Antibody substitutions against an Actinomycetes PH domain-containing protein

The target, a PH domain-containing protein from Actinomycetes: MAKNGPVYDRREQYDQIVSGLLDGERVIAVYDAIGAGTGFIGITDLRVIIQDKSFIGKKVALVSVPYSKISSVAVVSNKSFGGSFFSTSSIAVTAGTHVHEIEFRGSDKAHHVHNVVLWHITR

The starting antibody Fv, with VH and VL each numbered sequentially: VH: EVQLQQSGADLVKPGASVKLSCTASGFTSTIYYIHWVKQRPEQGLEWIGRIVTGKGDTKYDPKFQGKATITTDTSSNTAYLQLSSLTSEDTAVYYCASHDIFSWFSLDYWGQGTSVTVSS VL: DIQMTQSPASLSASVGETVTITCRASGNIENILAWYQQKQGKSPQLLVYSADLLADGVPSRFSGSGSGTQYSLKINSLQPEDFGSYYCQHMHNGRATFGGGTKLEIK

In silico complex, binder last:
Amino acid sequence: MAKNGPVYDRREQYDQIVSGLLDGERVIAVYDAIGAGTGFIGITDLRVIIQDKSFIGKKVALVSVPYSKISSVAVVSNKSFGGSFFSTSSIAVTAGTHVHEIEFRGSDKAHHVHNVVLWHITR
Amino acid sequence: EVQLQQSGADLVKPGASVKLSCTASGFTSTIYYIHWVKQRPEQGLEWIGRIVTGKGDTKYDPKFQGKATITTDTSSNTAYLQLSSLTSEDTAVYYCASHDIFSWFSLDYWGQGTSVTVSS
Amino acid sequence: DIQMTQSPASLSASVGETVTITCRASGNIENILAWYQQKQGKSPQLLVYSADLLADGVPSRFSGSGSGTQYSLKINSLQPEDFGSYYCQHMHNGRATFGGGTKLEIK
């Protein structure tokens, strides 16, 4: 079956995700995040992968959140300019007691991530 | 495997309307996107608009506002393009093209095209 | 809205030559660019997505490249079956925008 390929912002982030894939796992997107706490997000057919940079000076973690452990997903839009354009948008993924918030440039990427996650968690 | 089957060619008179169909099969997602694309003889591809199946949300190129109406019938997995007030400039091949949420930015699957000829 | 300018509009080349088709965006499109091949009388077919990733079944003599506002499709060792038209495409908020196309004639 032809499977259409992933979209990515930065090749190095994409390569990091690919290097750690499980057998048969397919990447859907790898998006660069803005802000200090998260580096990027990868979405695959099995999980959400988040580069967590919230530790000062010492650690960067790749956090894997299987879709079965996600209880909700939300899109937060920053419409500070009258609603015609969104300069940024965020996704919030809740897994257990943790909320992972990721901010993107523009609005299109947040909607993409939201749709993919929502599809997987409603199955 | 995903397939898009389009309705047959139409010969129509100026001023009339035509409604083209595009029937989808093989998608694994219940949400997918149907785009309509116009190609005049020996010309390039022009995007008309798209509809999100299931939700029914549409977007149109401003050039086709008032000319084109895109709808769906989810029970038959069919999208429609209605063109109104036809003129010779509407003579073209019309393609449907699709993708799903796993391929967000490309048009992965294309129908065979439907030829519309507007003649007096 | 982003506009896509494709060049050249047409070109002729011999079998075995290498050709390059370019696509310029009016603003940064962040590698969100696809290339399509349309053989005469046929529907367009996806060749490249995400600027540089080949669609399944596309021969390795095709390659995409670029970043920001400038993107290219390169065809190495041109074959008779590569004759046809080529289009670039960007997508933003559900709207697809095509380049004007390049007609490739084999001589």
């Amino acid at each position: 079956m032809a499977k259409n390929g992933p979209v990515y912002d930065r090749r190095e982030q994409y390569d990091q995700i690919v290097s750690g894939l499980l057998d048969g796992e397919r990447v859907i997107a790898v998006y660069d995040a803005i802000g200090a706490g998260t580096g990027f997000i990868g979405i695959t057919d099995l999980r959400v992968i988040i580069q967590d940079k919230s530790f000062i000076g010492k650690k960067v973690a790749l956090v894997s959140v299987p879709y079965s452990k996600i209880s909700s997903v939300a899109v937060v839009s920053n419409k500070s300019f009258g609603g015609s354009f969104f300069s940024t948008s965020s996704i919030a993924v809740t897994a257990g007691t943790h909320v992972h918030e990721i901010e993107f440039r523009g609005s299109d990427k947040a909607h993409h991530v939201h749709n993919v996650v929502l599809w997987h968690i409603t199955r | 495997e995903v397939q898009l089957q389009q309705s047959g060619a139409d010969l129509v008179k100026p001023g009339a309307s035509v409604k083209l169909s595009c029937t989808a099969s093989g998608f694994t997602s219940t949400i997918y996107y149907i785009h309509w694309v116009k190609q005049r003889p020996e010309q390039g591809l022009e995007w008309i608009g798209r509809i999100v199946t299931g939700k029914g949300d549409t977007k149109y190129d401003p050039k086709f506002q008032g000319k084109a109406t895109i709808t769906t019938d989810t029970s038959s997995n069919t999208a429609y393009l209605q063109l109104s007030s036809l003129t010779s400039e509407d003579t073209a091949v019309y393609y449907c093209a699709s993708h799903d949420i796993f391929s967000w930015f490309s048009l992965d699957y294309w129908g065979q095209g439907t030829s519309v000829t507007v003649s007096s | 809205d982003i506009q896509m300018t494709q060049s050249p509009a047409s070109l002729s080349a011999s079998v075995g030559e290498t050709v390059t088709i370019t696509c310029r965006a009016s603003g940064n499109i962040e590698n969100i660019l696809a290339w399509y091949q349309q053989k005469q009388g046929k529907s367009p077919q996806l060749l490249v997505y995400s600027a540089d990733l080949l669609a399944d079944g596309v021969p390795s003599r095709f390659s995409g490249s670029g970043s920001g506002t400038q993107y290219s499709l390169k065809i190495n060792s041109l074959q008779p079956e590569d004759f046809g038209s080529y289009y670039c495409q960007h997508m933003h908020n559900g709207r697809a925008t095509f380049g004007g196309g390049t007609k490739l004639e084999i001589k």

All structures and changes in binding described here are computed predictions, not measurements.

1. With VH K55N and VH W104H, the mutant is predicted to bind the target far worse than the baseline, the starting Fv. VH K55, in CDR-H2, has no steady contact, while VH W104, in CDR-H3, lies against target H111, H112 and N115. The mutant cannot be placed reliably on the target. Histidine may be too small to cover that helical surface, but the two substitutions are not tested separately.

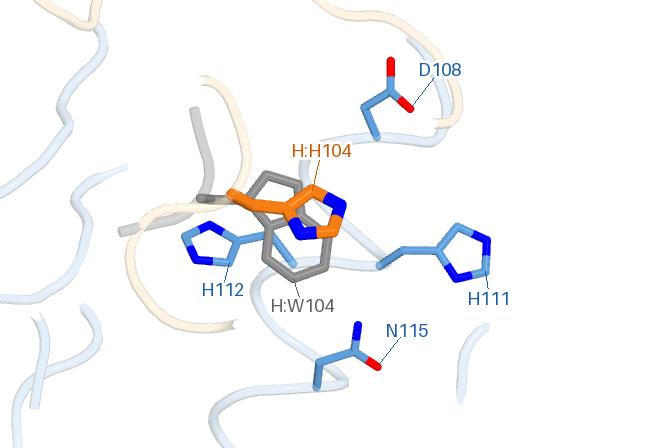
VH W104H beside target D108, H111, H112 and N115, with the old side chain gray, the new one orange and target residues blue. Dashes in these pictures mark polar contacts in a single prediction; the text counts only contacts that most of the models share.

2. With VH F105G and VL N93K, predicted affinity sinks far below the baseline. VH F105, in CDR-H3, rests on target V7 and D108, and VL N93, in CDR-L3, makes a backbone hydrogen bond to target D108. No dependable binding arrangement emerges for the mutant. Glycine removes the ring and lysine adds length and charge, and either could disturb the fit.

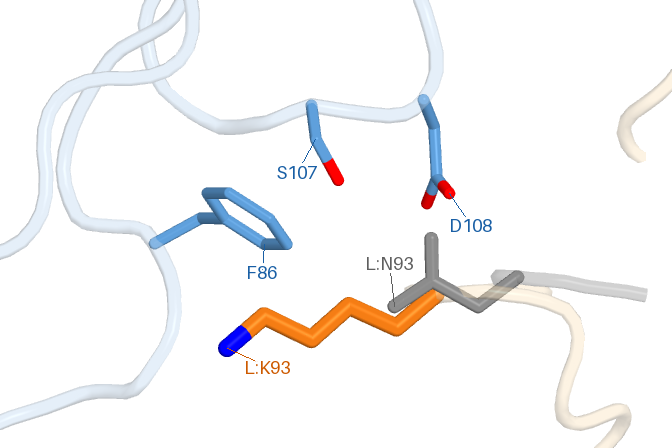
VL N93K with target F86, S107 and D108.

3. Given VH F102I, VH W104K and VL N93K, the binder is predicted to bind much worse. VH F102 normally covers target I28, W119 and H120, so both CDR-H3 substitutions remove aromatic rings from the interface. The mutant's position is too uncertain to tell what survives, including the VL N93 backbone bond to target D108. Lost nonpolar packing is a plausible cause, though no single substitution can be blamed.

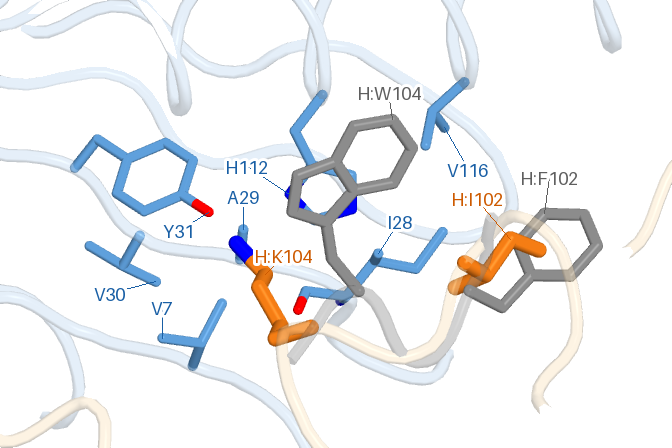
VH F102I and VH W104K laid onto the baseline pose, with target I28, Y31, H112 and V116.

4. Carrying VH S103T and VH F105Y, the binder is expected to attach far less firmly. VH S103 only grazes target N4, and VH F105 sits against target V7 and D108. The additions are small, a methyl group and a hydroxyl, yet the mutant finds no convincing placement. This part of CDR-H3 may have little room to spare.

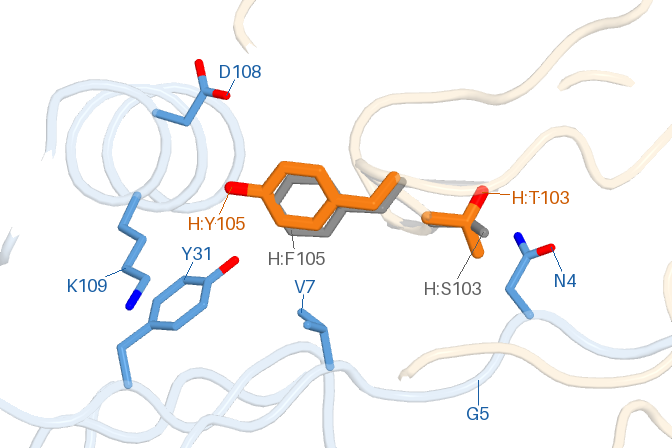
VH F105Y and VH S103T with target N4, V7, Y31 and D108.

5. If VL S50I and VL D52A are made, the baseline is predicted to remain the better binder. In CDR-L2, VL S50 hydrogen-bonds to the backbone of target P6, and VL D52 to target Y8. Isoleucine instead leans on target V7, and alanine keeps no steady contact. The pose shifts, with VH gaining bonds to target K3 and N115 while VH W104 leaves target H111 and N115. The target's N-terminal loop seems to suit polar partners here, and neither new side chain can hydrogen-bond.

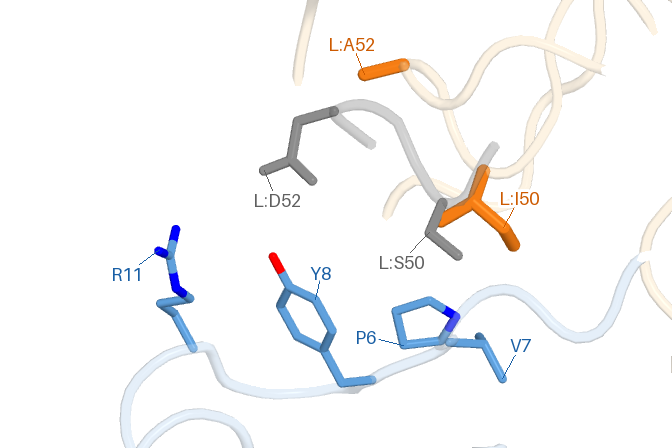
VL S50I and VL D52A with target P6, V7, Y8 and R11.

6. With VH K55R, VH F105E and VL N93D, computed affinity stays about level with the baseline, which is retained. VH position 55 still has no steady contact, and VH E105 only brushes target V7. VL D93 keeps the backbone bond to target D108 but brings a like charge near it. Meanwhile VH Y33 gains a hydrogen bond to target N115, and VH W104 trades packing on target H111 and N115 for a bond to target Y31. These adjustments may offset the lost ring, which is evidently dispensable in this combination.

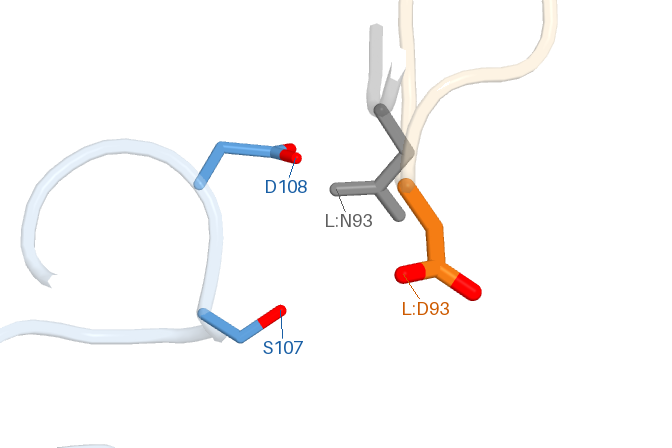
VL N93D with target S107 and D108.

7. Given VH K55R and VH F105L, the binder is expected to bind far worse. The ring that meets target V7 and D108 becomes a branched side chain, and no reliable complex is obtained. VH K55R is also in the previous mutant, so suspicion falls on the leucine. However, the contacts do not explain why glutamate, accompanied by VL N93D, is tolerated at this position.

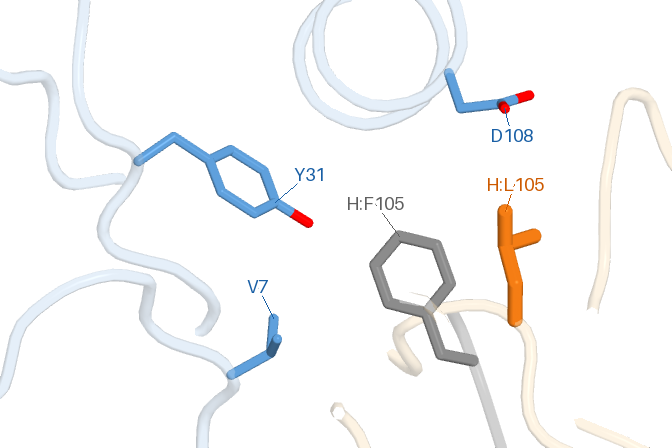
VH F105L with target V7, Y31 and D108.

8. Carrying VL Y49R, the binder is predicted to attach far more firmly, and this mutant becomes the baseline. The tyrosine, a framework residue just before CDR-L2, covers target N4, G5 and P6 and hydrogen-bonds to the G5 backbone. Arginine rests only on target G5, but its neighbor VL S50 now packs against target Y8 and bonds to its backbone, and VH F105 reaches target Y31. The flexible side chain may let the target's loop settle better. A substitution can thus lose contacts of its own and still improve the interface.

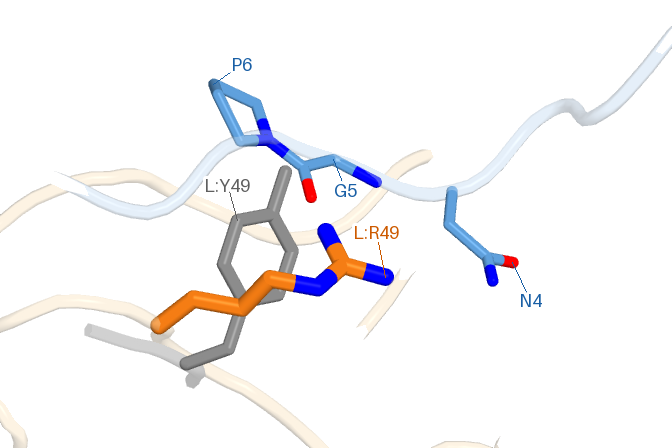
VL Y49R with target N4, G5 and P6.

9. With VH S29D and VL H92K, the mutant is expected to outperform the baseline, and both substitutions are carried forward. In CDR-H1, VH position 29 goes from a glancing contact with target W119 to a backbone hydrogen bond with it. In CDR-L3, lysine gives up the histidine's hydrogen bond to target D108 and only skims that residue. VH F102 also gains packing on target V116. Better seating on the helix may explain the gain, but the credit belongs to the pair.

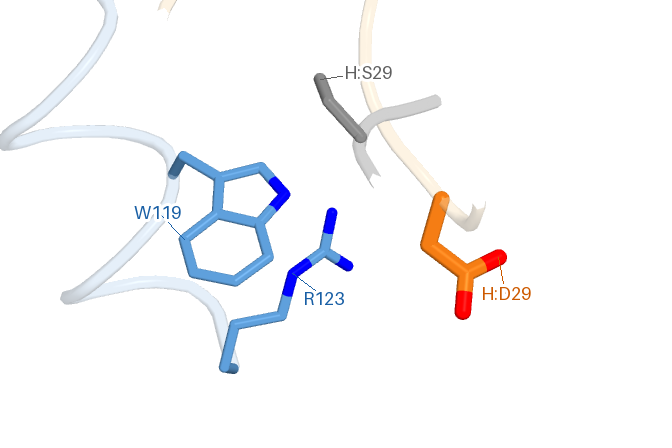
VH S29D with target W119 and R123.

10. With VH F102V, VL E30W and VL I32W, modelled affinity falls far below the baseline. VH F102 now spans target N4, I28, V116 and W119. In CDR-L1, VL E30 forms salt bridges with target R105 and K109, and VL I32 lightly touches K109. The mutant has no trustworthy pose. Shrinking a hydrophobic anchor, removing a paired charge and crowding a loop with tryptophans could each contribute.

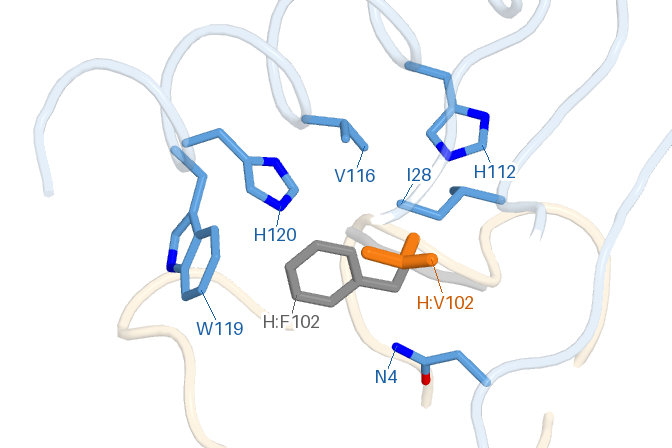
VH F102V laid onto the baseline pose, with target N4, I28, V116 and W119.

11. Given VH D57E, VL E30D and VL G94D, the binder is predicted to bind better, and the mutant becomes the baseline. VH position 57, in CDR-H2, has no steady contact before or after. VL D30 preserves the salt bridges to target R105 and K109, and remains near the acidic target D9. VL D94 places a like charge near target D108, which the glycine scarcely reaches. Elsewhere, VH F105 gains packing on target K109 and VL R49 on target P6, while VH F102 and VH W104 lose some helix contacts. These mixed changes do not clearly explain the gain.

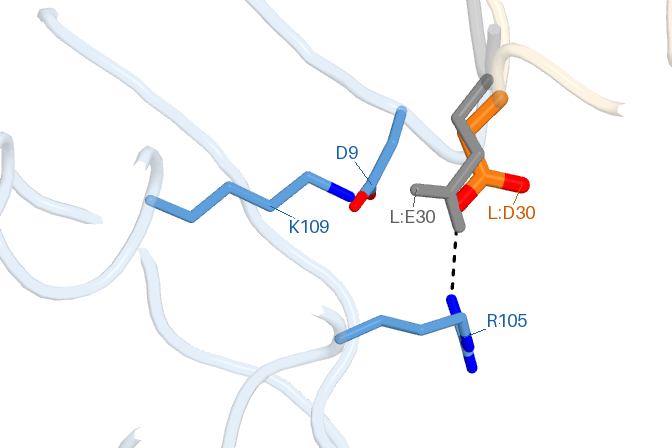
VL E30D with target D9, R105 and K109.

12. Carrying VH D29E, VH F102I and VL S50R, the binder is predicted to attach much less firmly. In the baseline, VH D29 bonds to target W119, VH F102 lies on target I28 and W119, and VL S50 fits against target V7 and Y8. The mutant cannot be positioned with confidence. Arginine may be too large for the serine's site. Also, every mutant lacking VH F102 fares badly, although each carries other substitutions.

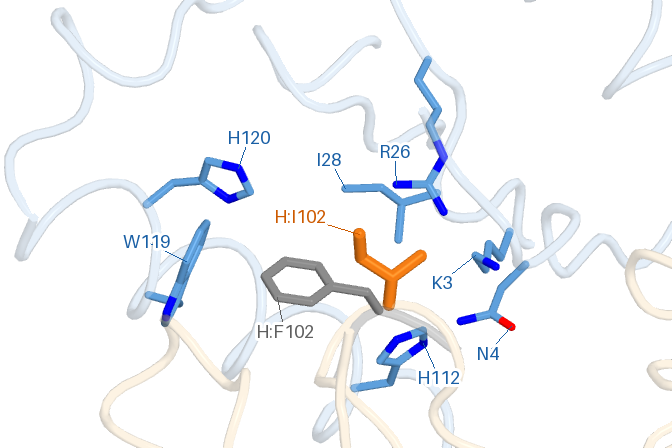
VH F102I with target N4, I28, H112, W119 and H120.

13. If VL D52Y is made, the baseline is expected to be by far the better binder. The aspartate hydrogen-bonds to target Y8, packs against it and forms a salt bridge with target R11. Tyrosine holds none of these contacts. The pose shifts, and despite some new packing on the helix, VH D29 loses its bond to target W119 and VH F105 leaves target Y31. This small acidic residue appears to help position the whole Fv.

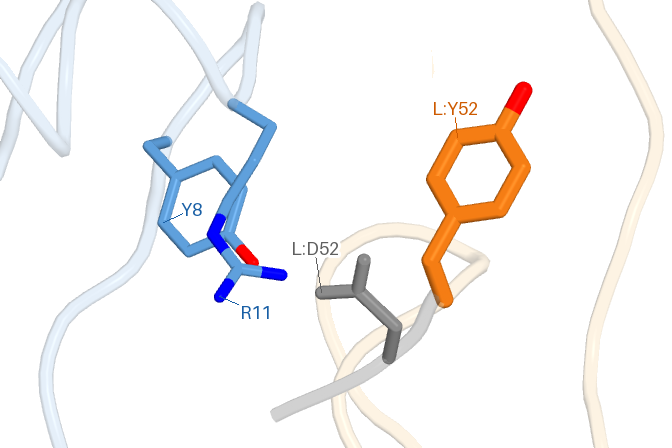
VL D52Y with target Y8 and R11.

14. With VH W104F, predicted affinity drops below the baseline. Tryptophan packs on target H112 and hydrogen-bonds to the backbone of target D108. Phenylalanine packs on both but has no ring NH to donate. VH F102 gains contacts with target H112 and V116, while VH D29 loses its bond to target W119 and VH I101 leaves V116. Together with the histidine and lysine mutants, this suggests a need for both the size and the donor of the indole ring.

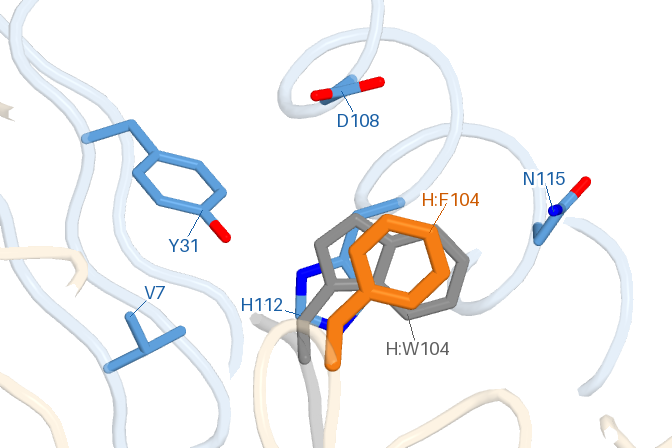
VH W104F with target Y31, D108, H112 and N115.

15. Given VL N31G, the binder is expected to bind worse. This CDR-L1 asparagine has only faint contact with target Y8 and D9, and glycine retains just the touch on Y8. VL D52 also stops packing against target Y8. The asparagine may support its neighbors, or glycine may make the loop too flexible.

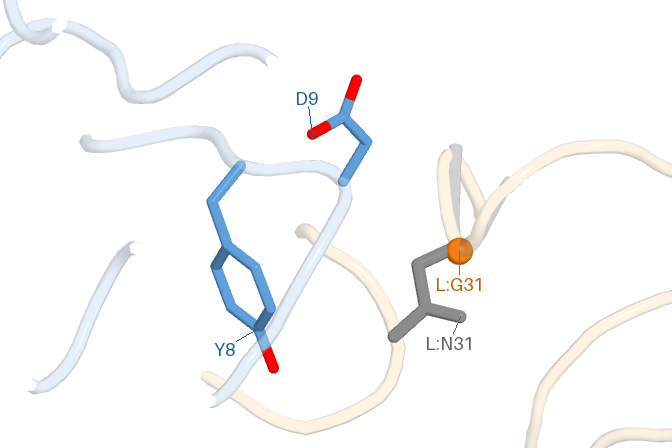
VL N31G with target Y8 and D9.

16. Carrying VL D52E, the binder is predicted to attach far less firmly. Glutamate keeps the aspartate's contacts with target Y8 and the salt bridge to target R11. Around it, however, VL R49 loses packing on target P6, VL S50 on target Y8 and VL L53 on target Y14. The extra methylene plausibly holds CDR-L2 away from the target, so length appears to matter as well as charge.

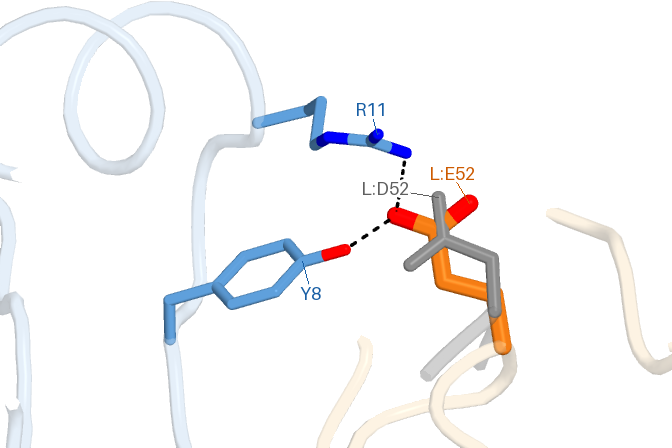
VL D52E with target Y8 and R11.

The best design overall is mutant 11, which carries VH S29D and D57E with VL E30D, Y49R, H92K and G94D. It has a confidently modelled interface and is predicted to bind far better than the starting Fv.

Its sequence: VH: EVQLQQSGADLVKPGASVKLSCTASGFTDTIYYIHWVKQRPEQGLEWIGRIVTGKGETKYDPKFQGKATITTDTSSNTAYLQLSSLTSEDTAVYYCASHDIFSWFSLDYWGQGTSVTVSS VL: DIQMTQSPASLSASVGETVTITCRASGNIDNILAWYQQKQGKSPQLLVRSADLLADGVPSRFSGSGSGTQYSLKINSLQPEDFGSYYCQHMKNDRATFGGGTKLEIK

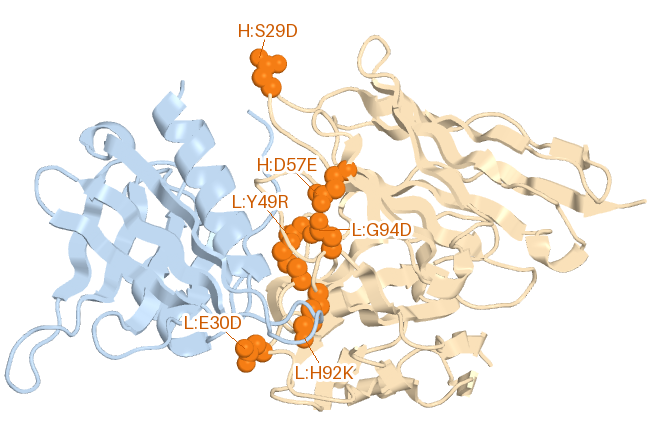
The whole final complex, with the target pale blue, the binder pale orange and side chains that differ from the start as orange spheres.

Along the target's N-terminal stretch, the predictions favor a close fit by CDR-L2 and its neighbors: arginine at VL 49 against target G5 and P6, a small hydrogen-bonding serine at VL 50, and leucine at VL 53 against target P6, Y8 and Y14. VL 52 should be aspartate, facing target Y8 and R11. Nearby, they favor keeping VL N31 and an acidic residue at VL 30 for target R105 and K109.

On the helical face, they favor large nonpolar CDR-H3 side chains: VH I101 on target N115, V116 and W119, VH F102 on target I28 and W119, and VH W104 at target D108 and H112. Phenylalanine is the best-supported choice at VH 105, although glutamate is tolerated in one combination. Backbone hydrogen bonds from VH D29 to target W119 and from VL N93 to target D108 flank this patch.

The predictions argue against lengthening or neutralizing VL D52, enlarging VL S50, or replacing the aromatic rings at VH 102 and 104, though some of this evidence comes from combined substitutions. Even a conservative replacement can be costly where it disturbs the fit of its neighbors.